# Shaping an antibody against an Enterococcus sulfur carrier

This antibody Fv covers a patch of helix, strand and loop on the molybdopterin synthase sulfur carrier subunit from Enterococcus, where charged side chains mingle with aromatic ones. Every structure and outcome described here is computed, not measured.

Target sequence: MKVTVKLFGPLREQITDEAVCILTEKVDRKIILQAMQKAYPLYTKEIASCSTAVDQCFVDEIPVVITAASEIALIPPVSGG

Starting design: VH: QVQLVQSGAEVKKPGSSVKVSCKASGGTLSDYSVSWVRQAPGQGLEWMGWILVSFGDTNYAQKFQGRVIITADESSNTAYMELNSLKSEDTAVYYCAKKPFSGPFDSDSSSGNALHIWGQGTMVTVSS VL: DIVLTQTPLSLPVSLGDQASISCRSSQSDDDENRIPFLHWYLQKPGQSPKLLIYKVSNRASGVPDRFSGSGSGTDFTLKISRVEAEDLGVYFCSQVMQYNLYTFGAGTKLELK

This is the structural model for those sequences.
């Protein structure tokens, strides 16, 4: 399904505030990052370093179910303060 | 609140170069891009390019490739736009602009890449 | 590249009139990796542009509710329900392509008759 992925920090400035990618209904961090790396191969390393969140909750190894309305975020490792 | 303050007006001869500065106060430019947009008298807005300050990455509009150099000095919180081989058609007000802060758990809406923060503009006049 | 076509280029009004400005994009949301939101800026005489409407219909902070944006696909409209003197100036629509490539319309000058 097509979903919106919000970008922050340097990725937001290099690519866009909101990207579209294709994800499966059930996702974890690895699945989200791999889809984004496929969409933006020039930023593979920068994407690999990100944390992921779905609806403002961090997602790591435990999968979650998403819809087209889910809010997905890539959060860069910079502590930002 | 971040403010962008630009260098003063300049009068230049054709064939010369101009370098306009854009200094931020009330916040850092690190991890932000700064865009440059110009406006000839009575004309519309033209995007020229951006720099990602902490990384030094640039992206230039095709029209300005080879003539524009956008740089930044992270330590002075300042971005610069240099335009070379000036012609009378380059007479314009030059603006710097940036997107607002957007945190992953702050306000719900992204800006959709809109430029919220603009400098006051720098008039560059190219006359023979 | 995106081309944004604004109509009209000049819009003479009387204070209190309703005003409507159109922006047509050469690009639709057909780009699978891109959602090009449309934004509106107002530039008053002697001032920098100010963001008025972002993401088609969202008013920026401090923008009065007499301003409204609408549209989808390639066709977008800015409406002012009752024009006031401080609304005079040039209105620009804008879209931003992937990798933050900014495009502006040519502008619509809202001016007194």
């Amino acid at each position: 399904m097509k979903v919106t992925v919000k970008l922050f920090g340097p990725l937001r400035e290099q690519i866009t505030d909101e990207a579209v990618c294709i994800l499966t209904e059930k996702v974890d961090r690895k699945i989200i990052l791999q889809a984004m790396q496929k969409a933006y191969p020039l930023y593979t390393k920068e994407i690999a370093s990100c944390s992921t969140a779905v609806d403002q909750c961090f997602v790591d190894e435990i999968p979650v179910v998403i819809t087209a309305a889910s809010e997905i975020a890539l959060i860069p490792p910079v502590s930002g303060g | 609140q971040v403010q962008l303050v630009q260098s003063g007006a300049e009068v230049k001869k054709p064939g010369s170069s101009v370098k306009v500065s854009c200094k931020a106060s009330g916040g850092t430019l690190s991890d932000y891009s700064v865009s440059w947009v110009r406006q000839a008298p009575g004309q519309g807005l033209e995007w020229m390019g951006w720099i990602l300050v902490s990384f030094g990455d640039t992206n230039y509009a095709q029209k300005f490739q080879g003539r524009v150099i956008i740089t930044a000095d992270e330590s002075s919180n300042t971005a610069y736009m240099e335009l070379n081989s000036l012609k009378s058609e380059d007479t314009a007000v030059y603006y710097c602009a940036k997107k607002p802060f957007s945190g992953p758990f702050d306000s719900d809406s992204s800006s959709g890449n809109a430029l919220h923060i603009w400098g006051q503009g720098t008039m560059v006049t190219v006359s023979s | 590249d995106i081309v944004l076509t604004q109509t009209p280029l000049s819009l003479p009004v009387s204070l209190g009139d309703q005003a409507s400005i159109s922006c047509r994009s050469s690009q639709s949301d057909d780009d699978e990796n891109r959602i090009p939101f449309l934004h509106w800026y107002l530039q008053k005489p002697g001032q920098s542009p100010k963001l008025l409407i972002y993401k088609v219909s969202n008013r920026a902070s401090g923008v009065p509710d007499r301003f409204s944006g609408s549209g989808s696909g390639t066709d977008f409209t800015l409406k002012i329900s009752r024009v006031e003197a401080e609304d005079l100036g040039v209105y620009f629509c804008s879209q931003v392509m992937q990798y933050n490539l900014y495009t502006f319309g040519a502008g619509t000058k809202l001016e007194l008759k």

Numbering runs sequentially along each chain. Binder residues are marked heavy or light, and all others belong to the target. Each candidate is made from the running best and compared with it.

## Light asparagine 33 to tryptophan and isoleucine 35 to phenylalanine

Problem: In CDR-L1, light Asn33 hydrogen-bonds through its backbone to Tyr40, and light Ile35 rests against Val20. Do aromatic rings suit these places?

Solution: The modelled interface deteriorates sharply, and no reliable pose emerges. The loop may lack room for both rings.

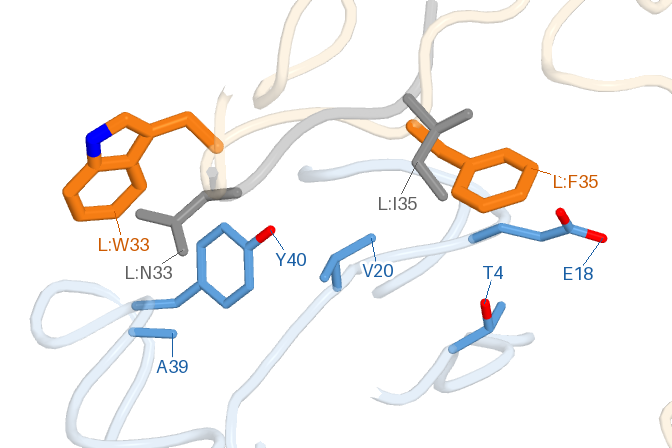
Light asparagine 33 to tryptophan and isoleucine 35 to phenylalanine near Val20 and Tyr40, with old side chains gray, new ones orange and target residues blue. Only one of the repeated predictions is pictured each time, with dashes for its possible hydrogen bonds; some don't hold up in repeat predictions, and the text doesn't count them.

## Heavy phenylalanine 105 to glutamine; light asparagine 100 to arginine

Problem: Heavy Phe105 lies against Ala53, Gln56, Phe58 and Ile75. Light Asn100 bonds to the backbone of Arg12, Glu13 and Ile15. What follows from replacing both?

Solution: The candidate underperforms badly in silico, with no dependable pose. Lost hydrophobic packing or a positive charge near Arg12 could be responsible.

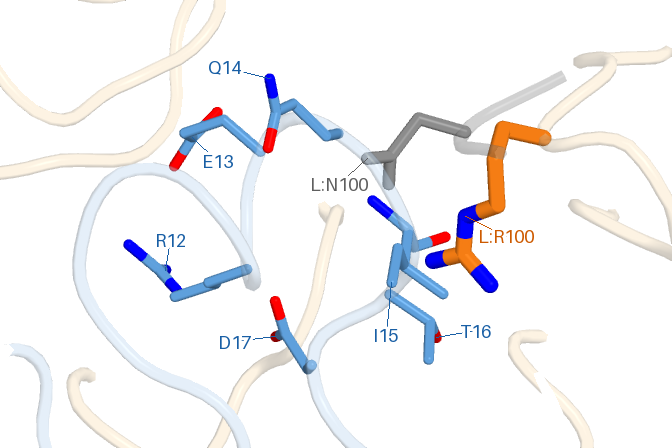
Light asparagine 100 to arginine, overlaid on the earlier pose beside Arg12, Glu13 and Ile15.

## Heavy serine 110 to tryptophan; light glutamine 98 to proline

Problem: Heavy Ser110 hydrogen-bonds to Glu18, and light Gln98 to Tyr40, each also packing against its partner. Can less polar residues serve?

Solution: The modelled interface improves, and both mutations carry forward. Heavy Trp110 spreads across Lys6, Leu7, Phe8, Asp17 and Glu18, while light Pro98 still meets Tyr40. The broad ring's coverage probably outweighs the lost hydrogen bonds and a lost salt bridge from heavy Lys99 to Asp17, though neither mutation is tested alone.

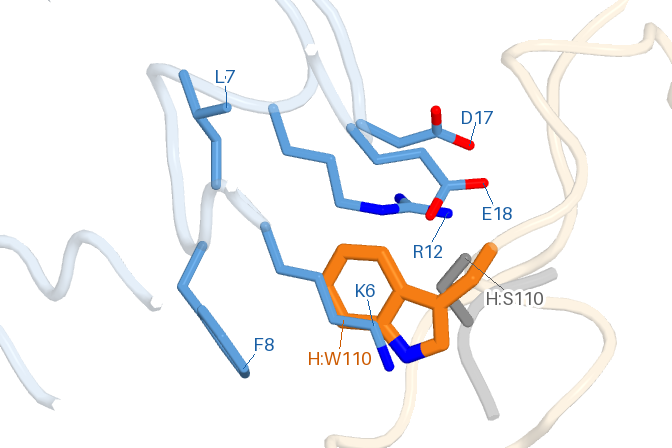
Heavy serine 110 to tryptophan among Lys6, Leu7, Phe8, Asp17 and Glu18.

## Heavy phenylalanine 55 to histidine and serine 109 to phenylalanine

Problem: Heavy Phe55 sits against Pro10, and the backbone of heavy Ser109 now bonds to Arg12. How does this pair fare?

Solution: It outperforms in silico and becomes the running best. Heavy His55 retains Pro10, heavy Phe109 adds packing against Arg12 to the backbone bond, and heavy Pro104 gains contact with Phe8. Aromatic rings pair well with arginine, which may contribute.

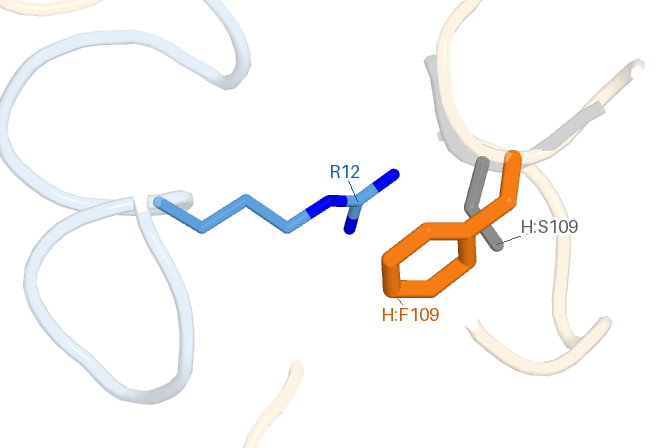
Heavy serine 109 to phenylalanine beside Arg12.

## Heavy serine 33 to arginine; light glutamate 32 to arginine, phenylalanine 37 to tyrosine and lysine 55 to threonine

Problem: Heavy Ser33 hydrogen-bonds to Glu13, and light Lys55 forms a salt bridge with Glu18. Light Glu32 grazes Val20 and Ile22, and light Phe37 skims Thr16 through Glu18. Does rearranging the charges help?

Solution: The candidate severely underperforms in silico and finds no trustworthy pose. Crowding at Glu13 and removal of the salt bridge are plausible causes.

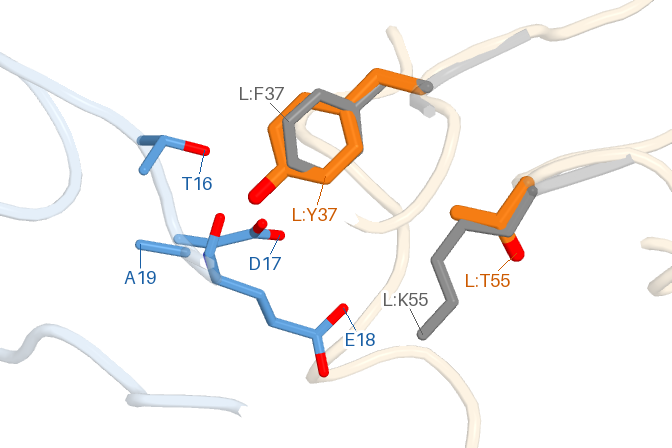
Light phenylalanine 37 to tyrosine and lysine 55 to threonine, overlaid on the earlier pose near Asp17 and Glu18.

## Heavy aspartate 31 to lysine and aspartate 57 to histidine

Problem: Heavy Asp31 only brushes Glu13, while heavy Asp57 hydrogen-bonds to Gln14. What happens without these acids?

Solution: A large deterioration of the modelled interface follows. Heavy Lys31 still brushes Glu13 and heavy His57 still bonds to Gln14, so the contacts leave the drop unexplained.

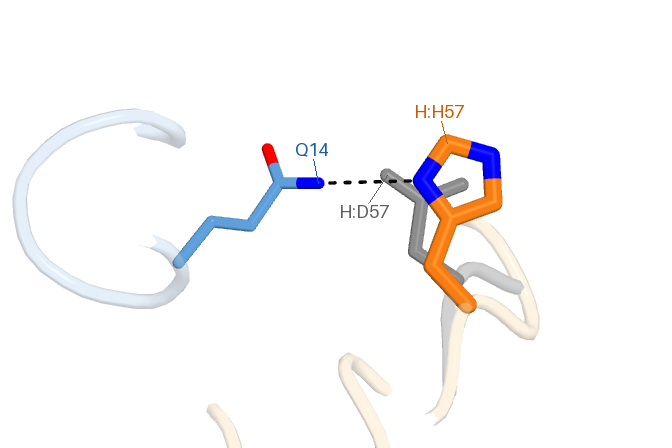
Heavy aspartate 57 to histidine beside Gln14.

## Light phenylalanine 37 to tyrosine and tyrosine 99 to leucine

Problem: Light Phe37 skims Thr16 through Glu18. Light Tyr99 nestles among Ile15, Tyr40, Leu42 and Tyr43, bonding to the backbone of Ile15 and Leu42. What does moving a hydroxyl between these sites achieve?

Solution: The modelled interface deteriorates. Light Tyr37 gains a hydrogen bond to Glu18, but light Leu99 keeps only Ile15 and Tyr43. Leucine, shorter and without a hydroxyl, probably fills this site less well.

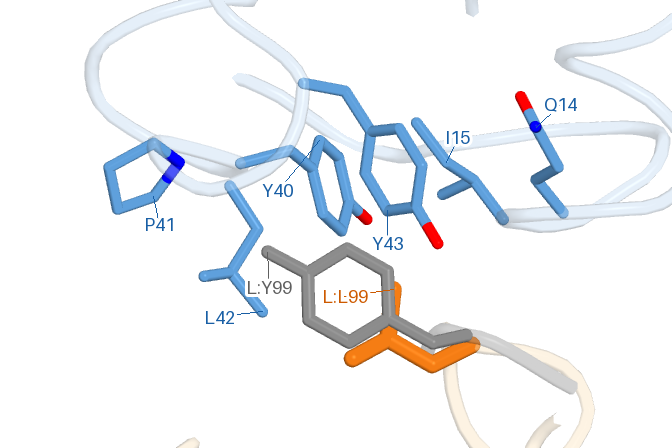
Light tyrosine 99 to leucine among Ile15, Tyr40, Leu42 and Tyr43.

## Light isoleucine 35 to histidine and asparagine 100 to methionine

Problem: Light Ile35 contacts Glu18, Ala19 and Val20, and light Asn100 bonds to the backbone of Arg12, Glu13 and Ile15. Are they replaceable?

Solution: The modelled interface holds about level, so the running best stays. Light His35 keeps only Val20. Light Met100 retains the backbone bond to Ile15 and packs against Glu13, perhaps offsetting the lost hydrogen bonds.

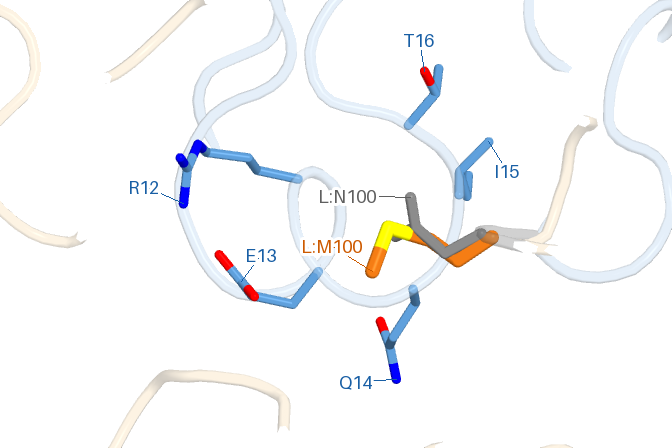
Light asparagine 100 to methionine near Arg12, Glu13 and Ile15.

## Heavy aspartate 31 to tyrosine, proline 100 to lysine, phenylalanine 101 to tryptophan and phenylalanine 109 to serine

Problem: Heavy Asp31 grazes Glu13, heavy Pro100 grazes Arg12, and heavy Phe101 has no lasting contact. Heavy Phe109 packs against Arg12 and bonds to it. What comes of this reshuffle?

Solution: The candidate outperforms in silico, and all four mutations are kept. Heavy Trp101 covers Phe8 and Arg12, heavy Ser109 preserves the backbone bond, and heavy Tyr31 and Lys100 remain marginal. Light Arg34 also gains packing against Tyr40. Tryptophan may take over the aromatic role at Arg12, although its effect is not isolated.

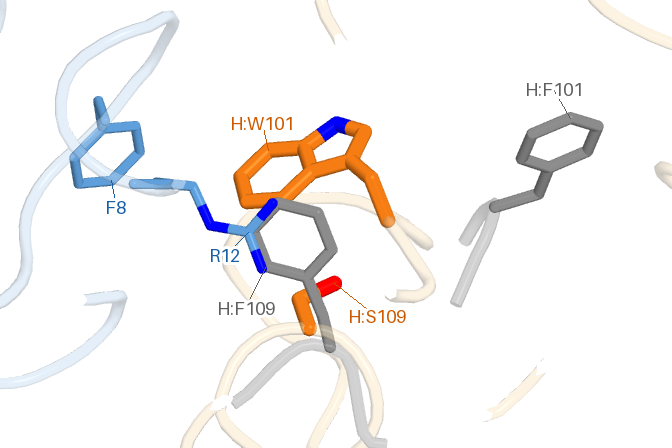
Heavy phenylalanine 109 to serine and phenylalanine 101 to tryptophan beside Phe8 and Arg12.

## Heavy asparagine 113 to lysine; light aspartate 31 to asparagine

Problem: Heavy Asn113 hydrogen-bonds to Thr16 and Asp17, and light Asp31 hardly reaches Lys2. Does added positive charge suit this acidic loop?

Solution: The modelled interface deteriorates greatly, and the binder sits differently. Heavy Lys113 bonds to Thr4 and forms a salt bridge with Glu18, while light Asn31 meets Thr67. Asparagine's short amide may help fix the original pose.

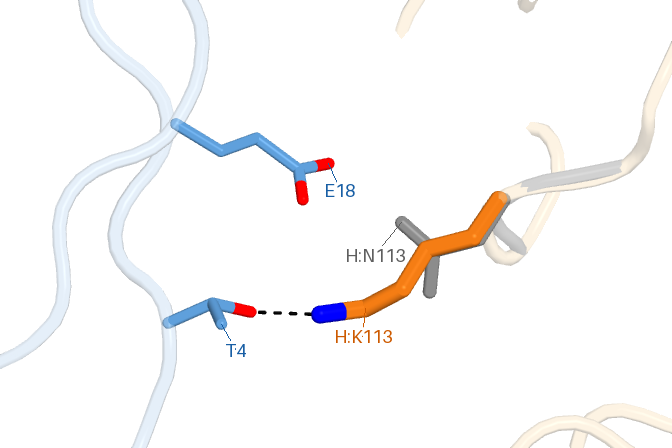
Heavy asparagine 113 to lysine near Thr4 and Glu18, with the old binder overlaid on the new pose.

## Heavy proline 104 to threonine, serine 109 to isoleucine and asparagine 113 to tryptophan; light phenylalanine 37 to leucine

Problem: Heavy Pro104 rests on Phe8, heavy Ser109 bonds to Arg12, and heavy Asn113 holds Thr16 and Asp17. Light Phe37 grazes Glu18. Can CDR-H3 absorb these changes?

Solution: In silico the candidate underperforms by a wide margin, without a credible pose. Losing the asparagine's hydrogen bonds is one suspect among several.

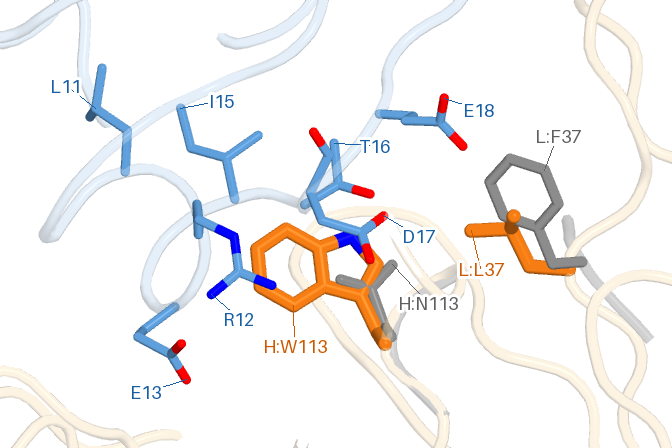
Heavy asparagine 113 to tryptophan and light phenylalanine 37 to leucine, overlaid on the earlier pose near Thr16, Asp17 and Glu18.

## Heavy leucine 52 to isoleucine; light phenylalanine 37 to alanine

Problem: Heavy Leu52 fits against Pro10, Glu13 and Gln14, while light Phe37 scarcely meets Glu18. Do an isomer and a smaller residue fit?

Solution: The modelled interface deteriorates steeply, leaving no reliable pose. Isoleucine's branching may fit the helix poorly, or the missing ring may have supported neighbouring loops.

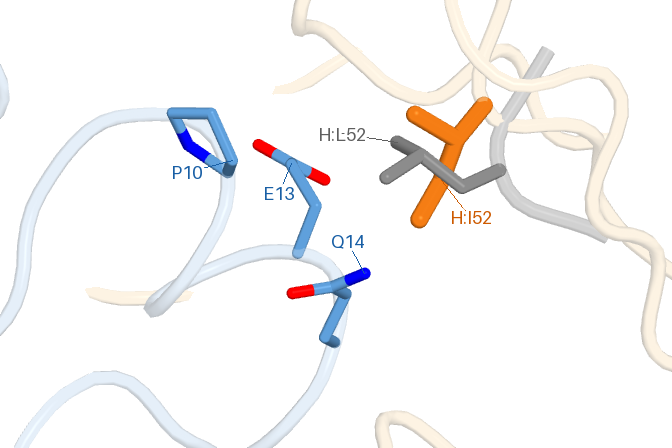
Heavy leucine 52 to isoleucine beside Pro10, Glu13 and Gln14.

## Heavy serine 109 to threonine; light aspartate 31 to lysine, phenylalanine 37 to tyrosine and asparagine 100 to tyrosine

Problem: Heavy Ser109 bonds to Arg12, and light Asn100 to the backbone of Arg12, Glu13 and Ile15. Light Asp31 and Phe37 graze Lys2 and Glu18 respectively. Is there room for larger residues?

Solution: This set underperforms drastically in silico, and its pose is uncertain. A rigid ring at light 100 might clash where flexible methionine fits.

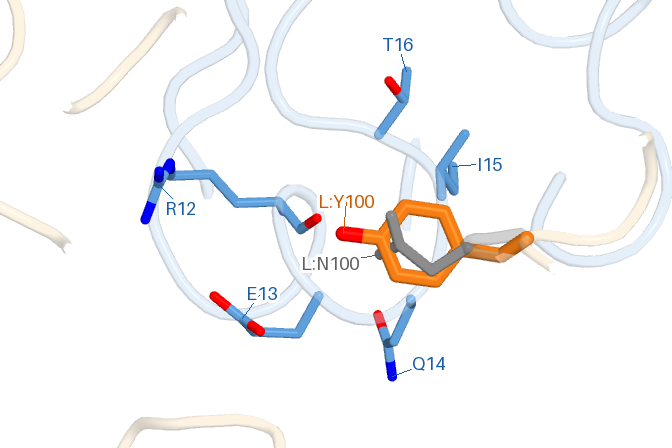
Light asparagine 100 to tyrosine, overlaid on the earlier pose near Arg12, Glu13 and Ile15.

## Heavy lysine 100 to histidine and asparagine 113 to lysine; light aspartate 31 to tyrosine and tyrosine 99 to glutamine

Problem: Heavy Lys100 brushes Arg12, and light Asp31 brushes Lys2. Heavy Asn113 bonds to Thr16 and Asp17, while light Tyr99 lies among Ile15, Tyr40, Leu42 and Tyr43. How does the combination perform?

Solution: The modelled interface deteriorates markedly, with no convincing pose. Disturbing both the hydrogen-bond network and the aromatic site probably contributes.

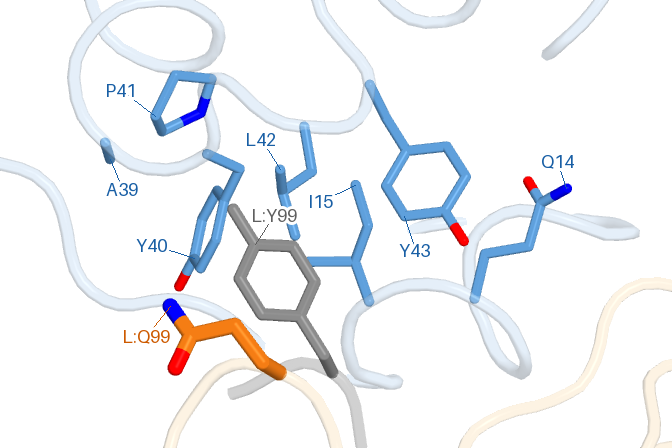
Light tyrosine 99 to glutamine, overlaid on the earlier pose among Ile15, Tyr40, Leu42 and Tyr43.

## Heavy aspartate 57 to serine and serine 111 to glycine

Problem: Heavy Asp57 bonds to Gln14, and the backbone of heavy Ser111 bonds to Asp17. Will smaller residues do?

Solution: The candidate underperforms substantially in silico. Heavy Ser57 keeps its bond, and heavy Lys99 regains the Asp17 salt bridge, but heavy Gly111 loses contact and heavy Trp101 leaves Phe8 and Arg12. Glycine may loosen CDR-H3, or the acid at heavy 57 may matter beyond its hydrogen bond.

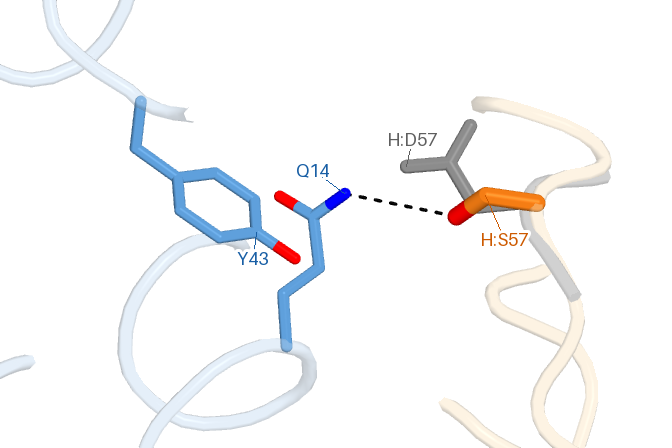
Heavy aspartate 57 to serine near Gln14 and Tyr43.

## Heavy serine 109 to tyrosine; light proline 98 to isoleucine

Problem: Heavy Ser109 bonds to Arg12 through its backbone, and light Pro98 rests against Tyr40. What does extra bulk bring?

Solution: The modelled interface deteriorates. Light Ile98 keeps Tyr40, and heavy Tyr109 packs against Phe8 and Arg12 while bonding to Gly9 and Arg12. Heavy Lys99 gains salt bridges to Glu13 and Asp17, yet heavy Trp101 loses both its partners. The two rings apparently compete, a conflict that heavy Phe109 did not face before the tryptophan arrived.

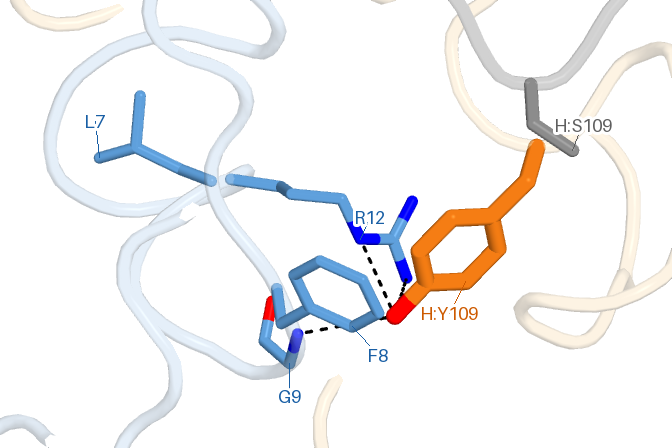
Heavy serine 109 to tyrosine beside Phe8, Gly9 and Arg12.

## What the target wants

The overall best design carries heavy Tyr31, His55, Lys100, Trp101 and Trp110 with light Pro98. It far outperforms the start in silico and has a confidently predicted interface.

Final design: VH: QVQLVQSGAEVKKPGSSVKVSCKASGGTLSYYSVSWVRQAPGQGLEWMGWILVSHGDTNYAQKFQGRVIITADESSNTAYMELNSLKSEDTAVYYCAKKKWSGPFDSDSWSGNALHIWGQGTMVTVSS VL: DIVLTQTPLSLPVSLGDQASISCRSSQSDDDENRIPFLHWYLQKPGQSPKLLIYKVSNRASGVPDRFSGSGSGTDFTLKISRVEAEDLGVYFCSQVMPYNLYTFGAGTKLELK

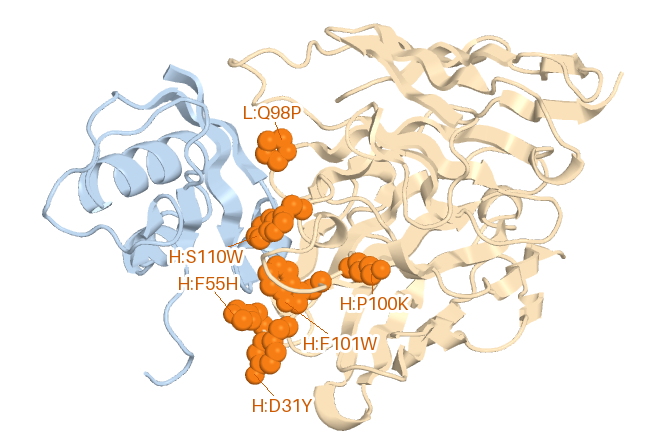
The final complex, with the target pale blue, the binder pale orange and side chains that differ from the start as orange spheres.

The predictions favor broad aromatic coverage: heavy Trp110 across Lys6 to Phe8, heavy Trp101 over Phe8 and Arg12, and light Tyr99 among Ile15, Tyr40, Leu42 and Tyr43. Heavy Leu52 and His55 supply packing at Pro10.

Around these, they favor short polar side chains, with heavy Ser33 at Glu13, heavy Asp57 at Gln14 and heavy Asn113 at Thr16 and Asp17, plus light Lys55 opposite Glu18. Light 100 appears to accept asparagine or methionine.

They disfavor a second ring competing for Arg12, glycine at heavy 111, bulky replacements at heavy 113 and changes to light Phe37. Because mutations always arrive in groups, each of these preferences remains an inference.